# An antibody Fv against a transglycosylase SLT domain-containing protein

The target, a transglycosylase SLT domain-containing protein or one domain of it: MGITPAYGYNPNIESYKLYAHMKLLNDKQYRCLVTLWNLESKWNPKADNPKSSAYGIPQLLNMSETNPYKQIDLGIKYITYHKIYKGDMCKALERHKKVGHY

The starting Fv, with VH and VL each numbered sequentially: VH: EVQLVESGGGLVQPGRSLKLSCLASGSSLSNYNMKWIRQAPGKGLEWVASIYREIGGKYYADTVKGRFTISRDNARNTLYLQMTSLRSEDTALYYCAAEYLSKTSPPKFFWGPGTVVTVSS VL: EIVLTQSPTTMAASPGEKVTLNCLASSSVRQITWYQQKSGASPKLWIYGTSNLASGVPNRFSGSGSGTSYSLAISSMEAEDVATYYCLHLSINPPYTFGAGTKLELK

The two are predicted to dock like this:
């Protein structure tokens, strides 16, 4: 890790995406999730919203987990148990497109 | 912003049941993650149960799992804790707490004054 | 599950003394929250996001730390600071645990 850009560049982003792909046994769900978390954090596990408790790759509120792969697990779990999304990553993306957050 | 007032505590014998209520005013309970937190006499704070705004399910500490049920009635703006099979170690002051989370503001927390539950023969 | 260990259990300080309260997490966390609880009162949010003072908290208080080791400090003890201080790790998944608390007394 040489120079870190202002928004917290991480050269391991492809490894994070591969991990998420293997967790989601579905290419459409994977592509929706990749798009969603690019909008949220650009897949940066250190992305920090200074105005709220949102943090990490999934930008979950109250996120205190620092390990990128555990962040991915928690983000997928949040969407899975969400009353509206019910495990559909594309519904979470659709919400983000409509109102700017999921 | 939201004001919380707990009620329903009292003196009960072991093995009995009580139902605690937490009435909210000034804002709708549906805007918050709701929690019950208890404090035994002279002891620290212990999380008991949670119900979340956006994710499904109800969550319990291992010490109360299977005996306590958290629920809320948004129409009455009231949170409940149904307690069954009460034990002496459940003796505590029970707080209702509301957690407001937003993408555009820091977390905010609101607590009631608590209601006392005493489990004694 | 992350366990929070607070030390010392009890601490006494004279007015004007510097006070440091510790919270050790069993594994790395992003941030820690602190509550203040005075005898007979509900807990109050005191420090959030490790180092941000809640509304109304005097500037003599500070929070710091990273990884597993966090602290709450008072630069100059005052009588009104007598309370029990709890650390908490906020999480979207239970279980939530408070530290057991540090009781701060006036010497």
């Amino acid at each position: 890790m040489g120079i870190t850009p202002a928004y917290g560049y991480n050269p391991n982003i492809e490894s994070y995406k591969l991990y998420a792909h293997m967790k989601l046994l579905n290419d459409k769900q994977y592509r929706c999730l990749v798009t969603l978390w690019n909008l949220e954090s650009k897949w940066n596990p250190k992305a920090d919203n200074p105005k709220s408790s949102a943090y990490g790759i999934p930008q979950l509120l109250n996120m205190s987990e620092t390990n990128p792969y555990k962040q991915i697990d928690l983000g997928i779990k949040y969407i899975t148990y969400h009353k509206i999304y019910k495990g559909d990553m594309c519904k979470a993306l659709e919400r983000h497109k409509k109102v700017g957050h999921y | 912003e939201v004001q919380l007032v707990e009620s329903g505590g009292g003196l009960v014998q072991p093995g009995r049941s009580l139902k605690l209520s937490c009435l909210a005013s000034g804002s709708s309970l549906s805007n918050y993650n709701m929690k019950w937190i208890r404090q035994a006499p002279g002891k620290g704070l212990e999380w008991v149960a949670s119900i979340y705004r956006e994710i499904g399910g109800k969550y319990y500490a291992d010490t109360v799992k299977g005996r306590f049920t958290i629920s809320r009635d948004n129409a009455r703006n009231t949170l409940y804790l149904q307690m069954t099979s009460l034990r002496s170690e459940d003796t505590a002051l029970y707080y209702c707490a509301a957690e407001y989370l937003s993408k555009t503001s820091p977390p905010k927390f609101f607590w009631g004054p608590g209601t006392v539950v005493t489990v004694s023969s | 599950e992350i366990v929070l260990t607070q030390s010392p259990t009890t601490m006494a300080a004279s007015p004007g003394e510097k006070v440091t309260l510790n919270c050790l997490a069993s594994s790395s966390v992003r941030q820690i929250t602190w509550y203040q609880q005075k005898s007979g009162a509900s807990p109050k949010l005191w420090i959030y996001g490790t180092s941000n003072l809640a509304s109304g908290v005097p500037n003599r208080f500070s929070g710091s730390g990273s990884g597993t080791s966090y602290s709450l400090a008072i630069s100059s003890m005052e009588a009104e600071d007598v309370a029990t201080y709890y650390c908490l790790h906020l999480s979207i998944n239970p279980p939530y645990t408070f530290g057991a608390g540090t009781k701060l007394e006036l010497k």

All structures and changes in binding described here were computed, and none was measured.

## CDR-H2 and CDR-H3

The first variant combined VH R53Q, K103I and T104N and was predicted to bind far worse than the starting design. It could not be placed reliably on the target. In the starting complex, VH K103 formed a salt bridge with target E40, donated a hydrogen bond to the backbone of Q59 and lay against L61 and H101. VH R53 bonded to target K83 through its backbone, while VH T104 only grazed the target. Isoleucine can supply neither the charge nor the side-chain hydrogen bond of lysine, which made K103I the likeliest cause, although it was never tested alone.

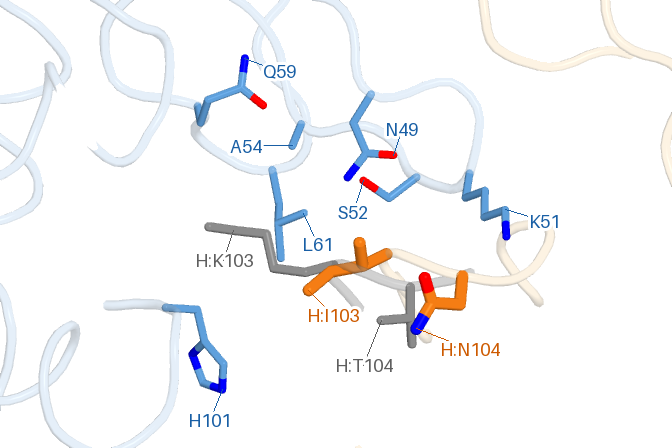
VH K103I and T104N laid onto the earlier pose near target N49, K51, S52, Q59, L61 and H101, with old side chains gray, new ones orange and target residues blue. Throughout, dashed lines are the polar contacts of just the one model drawn; the text goes by what most predictions agree on, which may be fewer bonds.

Pairing VH G56N with T104S gave a variant that was predicted to bind better. In CDR-H2, asparagine kept the glycine's backbone hydrogen bond with target Y81 and added a side chain that rested against K83. In CDR-H3, serine brushed target K51 and S52 as lightly as threonine had. The added contact suggested a role for VH N56, but the two effects were not separated. This variant became the incumbent, the best design so far and the basis for further replacements.

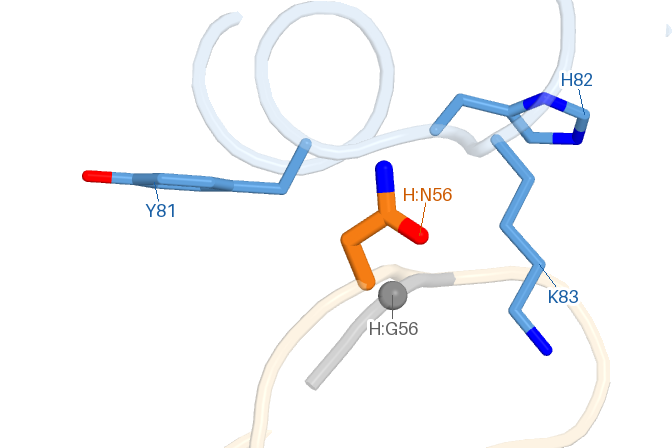
VH G56N beside target Y81, H82 and K83.

## CDR-L1 and the VH loops

VH I55L together with VL R30P was predicted to bind far worse, and no dependable complex emerged. VH I55 had nestled against target Y78 and Y81. VL R30, in CDR-L1, had paired with target D48, lain along Y55 and S64, and hydrogen-bonded to the backbones of S53 and S64. Proline removes the charge and constrains the main chain, while leucine moves a branch point. Either could have contributed.

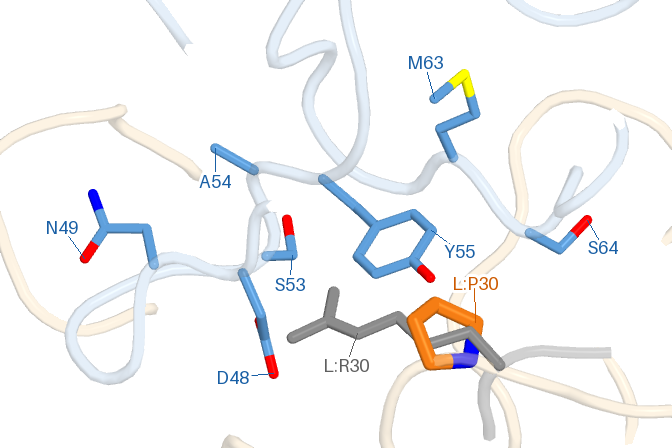
VL R30P near target D48, S53, Y55 and S64.

A variant carrying only VL R30M was also predicted to bind far worse. Its position on the target was uncertain, so its contacts could not be interpreted. Methionine is long and flexible like arginine but cannot form the salt bridge to target D48 or donate a side-chain hydrogen bond. Length alone was apparently insufficient.

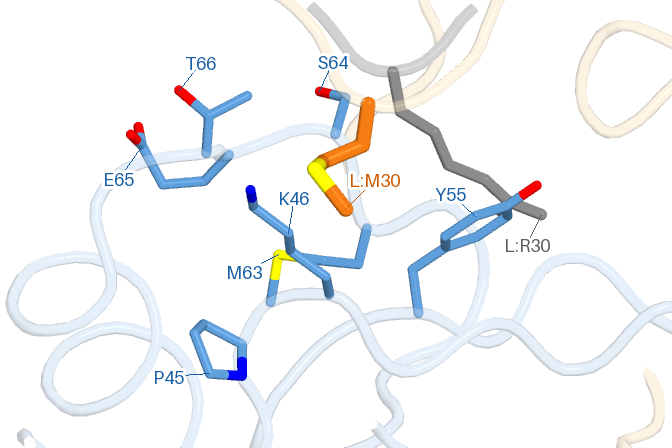
VL R30M near target Y55, M63, S64 and T66.

With VH I55E, the prediction was for far worse binding than the incumbent's, again without a trustworthy binding geometry. The isoleucine had offered a hydrocarbon surface to the rings of target Y78 and Y81. A carboxylate is costly to strip of water and probably suited that aromatic patch poorly.

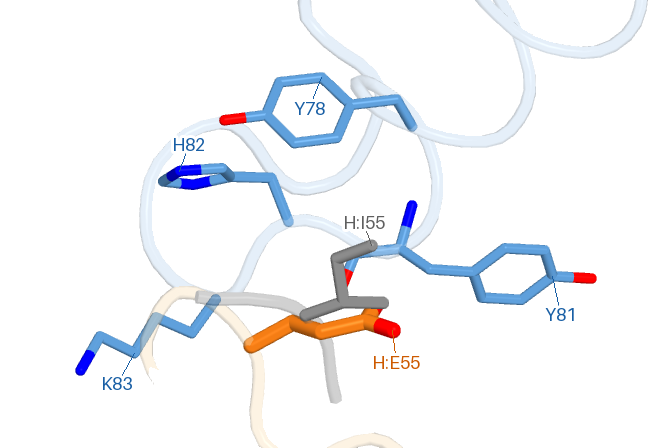
VH I55E beside target Y78, Y81, H82 and K83.

The combination of VH N56V and S102Y was predicted to bind far worse, and the Fv found no convincing placement. VH N56 had contacted target Y81 and K83, whereas VH S102 had only skimmed S52 and L61. Valine tolerates fewer backbone conformations than glycine or asparagine, and tyrosine may have crowded the neighboring VH K103. Both explanations remained conjecture.

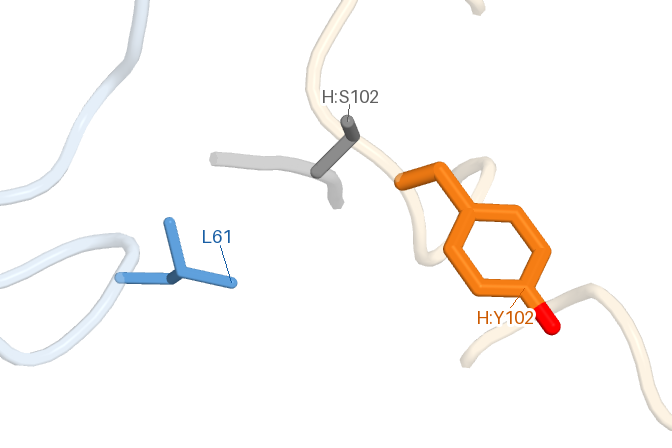
VH S102Y laid onto the earlier pose, near target L61.

## Around target K77, D48 and N62

VH G57L was predicted to bind better. The CDR-H2 glycine had made no lasting contact, but leucine reached target K77 and Y81, where a lysine's aliphatic stem and an aromatic ring offered nonpolar surface. Nearby, VH Y59 and VL N93 gained hydrogen bonds to target K77, and VL N93 settled against L74. Filling this space seemed to draw both chains onto the target helix. The variant became the incumbent.

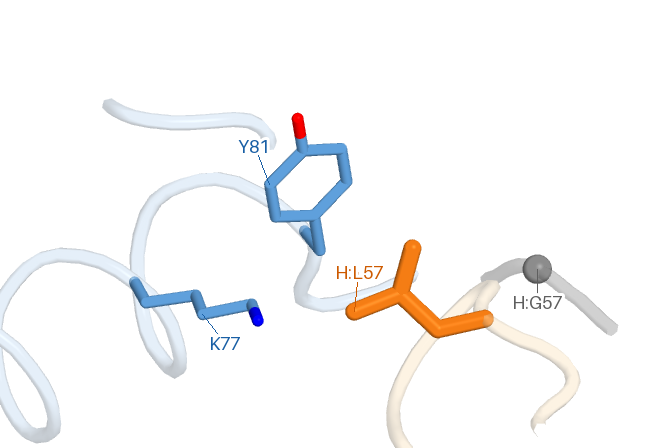
VH G57L with target K77 and Y81.

Reversing a charge with VL R30E gave a variant predicted to bind far worse. Glutamate preserved the contacts with target Y55 and S64, including the backbone hydrogen bond, and VL Q31 gained a bond to the backbone of target M63. However, the salt bridge with target D48 gave way to two negative charges in close proximity. That change from attraction to repulsion probably outweighed everything retained.

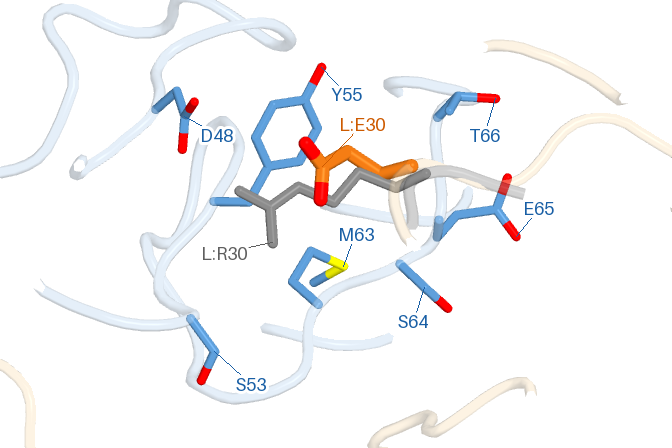
VL R30E near target D48, Y55, M63 and S64.

VL N93S, in CDR-L3, was predicted to bind about as well as the incumbent and was not kept. The shorter serine gave up the hydrogen bond to target K77 and hardly reached L74. The asparagine's contacts therefore seemed to be worth little, perhaps because an exposed lysine can bond to water just as readily.

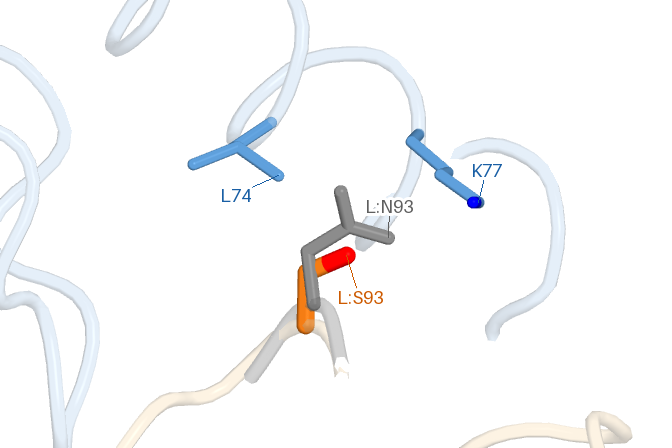
VL N93S beside target L74 and K77.

Shortening a CDR-H3 side chain through VH E99D was predicted to make the Fv bind worse. Glutamate had hydrogen-bonded to target N62, whereas aspartate, with the same charge and one methylene fewer, scarcely reached it. A new contact between VH I55 and target H82 did not compensate. Reach appeared to matter here, beyond charge alone.

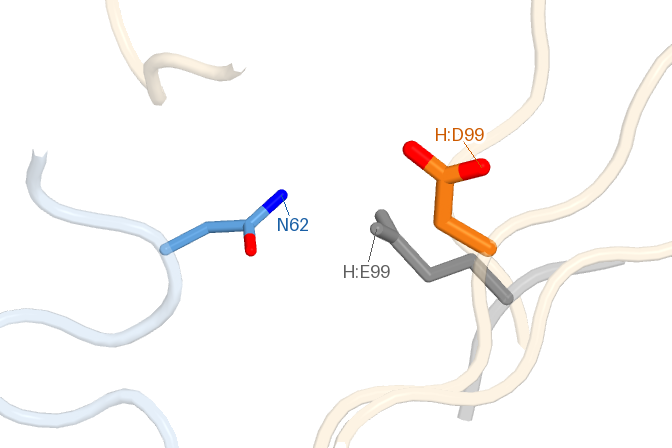
VH E99D facing target N62.

The variant with VL N93F was predicted to bind better. Phenylalanine gave up the hydrogen bond to target K77 and instead laid its ring against both L74 and K77. Elsewhere, VH I55 gained contact with target H82, VL I92 with N62, and VL R30 bonded to the backbone of M63. Taken with the neutral serine result, this suggested that covering nonpolar surface counted for more here than the hydrogen bond. VL F93 was carried into the new incumbent.

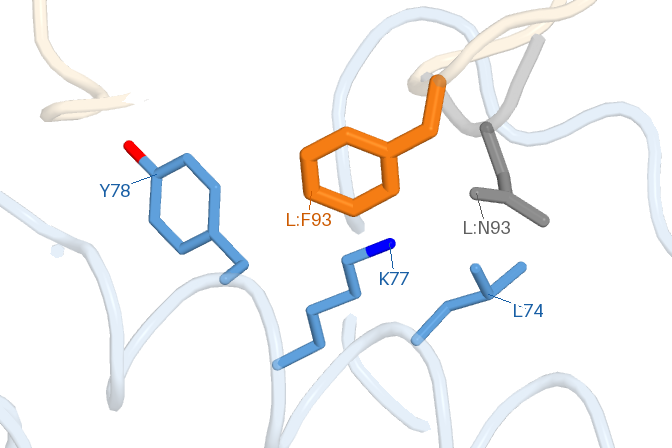
VL N93F with target L74, K77 and Y78.

For VL R30Q, the model predicted worse binding. Glutamine still lay along target Y55 and S64, but lost the salt bridge to D48 and the bonds to the backbones of S53 and M63. VL I92 also slipped from target N62, while VL H89 gained a bond to S64 and VL F93 a contact with Y78. The penalty was milder than with methionine or glutamate, albeit against a later incumbent. A neutral polar group may have been a partial substitute for arginine.

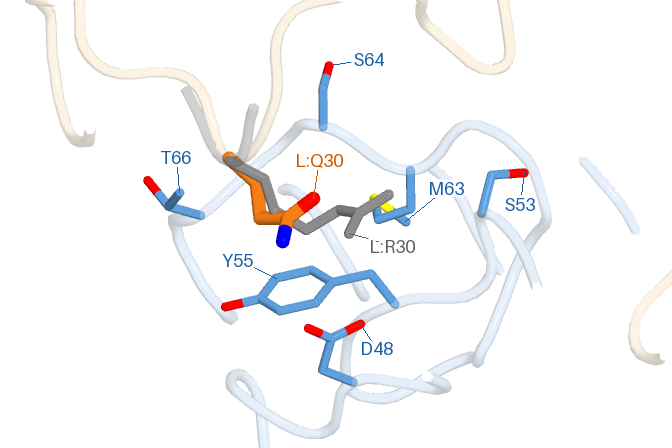
VL R30Q near target D48, S53, Y55, M63 and S64.

## CDR-H2 and CDR-L3

A variant combining VH Y52F, VH E54D and VL S91K was predicted to bind better and became the incumbent. VH F52 kept the backbone hydrogen bond to target K83. VH D54 held on to target H82 and K83 but lacked the glutamate's bond to Y78. VL K91, like the serine before it, only grazed target N62 and S64, and VL R30 lost its hydrogen bonds with S53 and S64. These contacts did not explain the gain, and no single replacement could be credited.

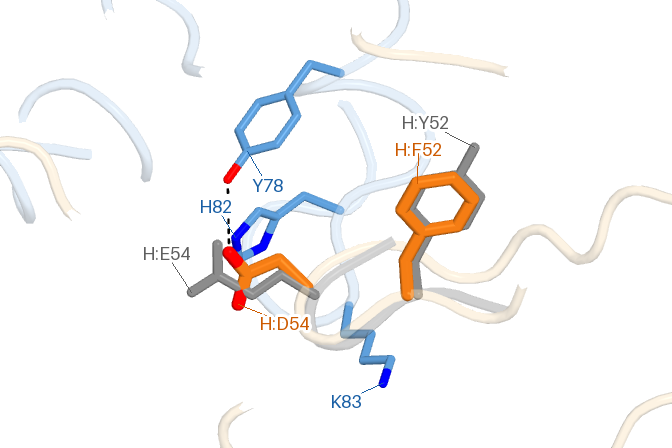
VH E54D and Y52F near target Y78, H82 and K83.

VH I55D with S105P was predicted to bind far worse. Aspartate made no sustained contact where isoleucine had met target Y78 and Y81, and VH F52, N56 and Y59 lost their hydrogen bonds to target K83, Y81 and K77, respectively. In CDR-H3, proline, which has no amide hydrogen, touched target K51 without the serine's backbone bond. The loosening of CDR-H2 echoed the result for VH I55E, although the proline may have shared responsibility.

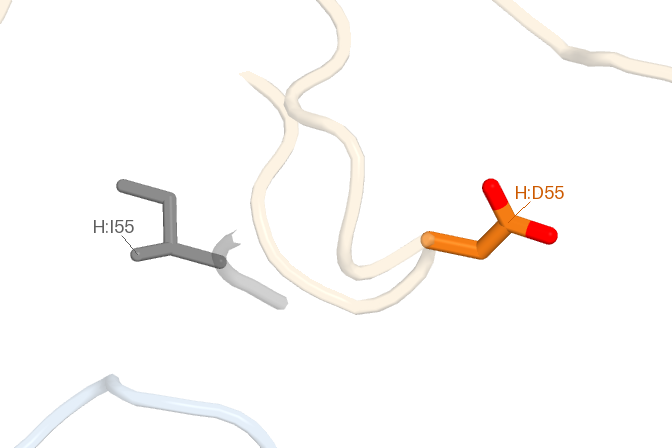
VH I55D, with the old binder laid onto the new pose and no target residue close enough to be drawn.

VL I92S left predicted binding essentially unchanged, and the incumbent stayed. Isoleucine had fitted among target L60, N62, M63 and L74. Serine retained the main-chain bond with N62 and replaced that packing with hydrogen bonds to the backbones of L61, N62 and M63. The site seemed to accept either nonpolar filling or a small hydroxyl able to reach its peptide groups.

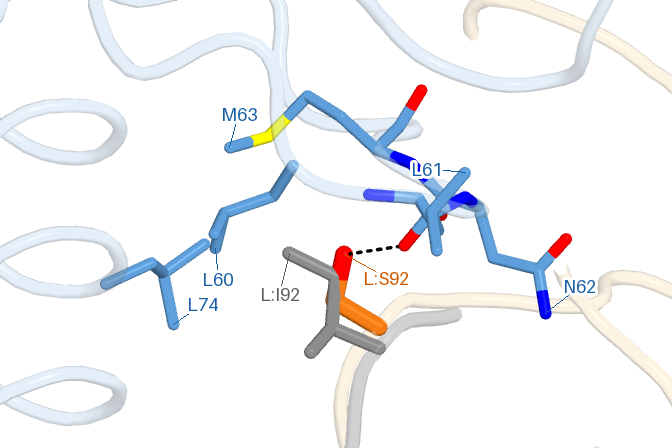
VL I92S among target L60, L61, N62, M63 and L74.

Together, VH D54Q and VL I92Q were predicted to bind worse. VH Q54 regained a hydrogen bond to target Y78 but lost contact with H82. VL Q92 kept the backbone bond with target N62, yet its side chain lay only against L60, providing neither isoleucine's broad packing nor serine's extra bonds. Either loss could have accounted for the decline.

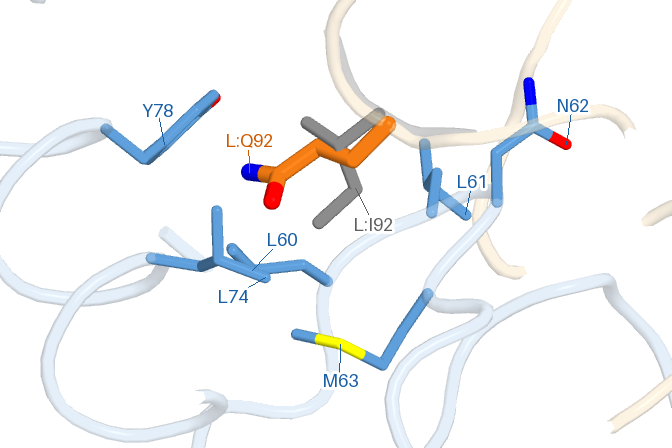
VL I92Q near target L60, N62, M63, L74 and Y78.

## The interface as a whole

The best design carried VH Y52F, E54D, G56N, G57L and T104S, with VL S91K and N93F. It was predicted to bind far better than the starting Fv, through a confidently modelled interface.

Its sequence: VH: EVQLVESGGGLVQPGRSLKLSCLASGSSLSNYNMKWIRQAPGKGLEWVASIFRDINLKYYADTVKGRFTISRDNARNTLYLQMTSLRSEDTALYYCAAEYLSKSSPPKFFWGPGTVVTVSS VL: EIVLTQSPTTMAASPGEKVTLNCLASSSVRQITWYQQKSGASPKLWIYGTSNLASGVPNRFSGSGSGTSYSLAISSMEAEDVATYYCLHLKIFPPYTFGAGTKLELK

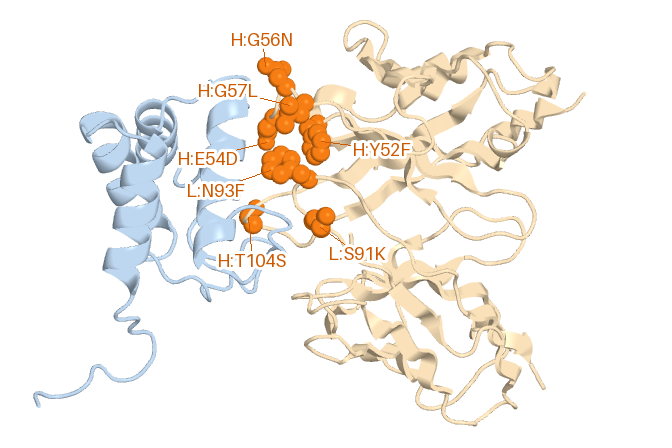
The final complex, with the target pale blue, the binder pale orange and side chains that differ from the start shown as orange spheres.

The predictions favored nonpolar side chains along the target helix bearing L74, K77, Y78 and Y81: isoleucine at VH 55, leucine at VH 57 and phenylalanine at VL 93. The latter two each improved predicted binding on their own. Beside them, CDR-H2 held target Y81 and K83 through backbone hydrogen bonds, which survived several side-chain changes. VL 92 accepted isoleucine or serine about equally.

At the polar sites, the predictions favored long side chains: glutamate at VH 99 to reach target N62, arginine at VL 30 and, on less direct evidence, lysine at VH 103 to pair with target E40. Arginine's advantage may have extended beyond its salt bridge with target D48, which was not among the final design's contacts. There it lay against target Y55, S64 and T66 and bonded to the backbone of M63.

The changes to avoid, by these predictions, were an acidic residue at VH 55, a neutral or acidic one at VL 30, a shorter acid at VH 99 and, tentatively, loss of the lysine at VH 103.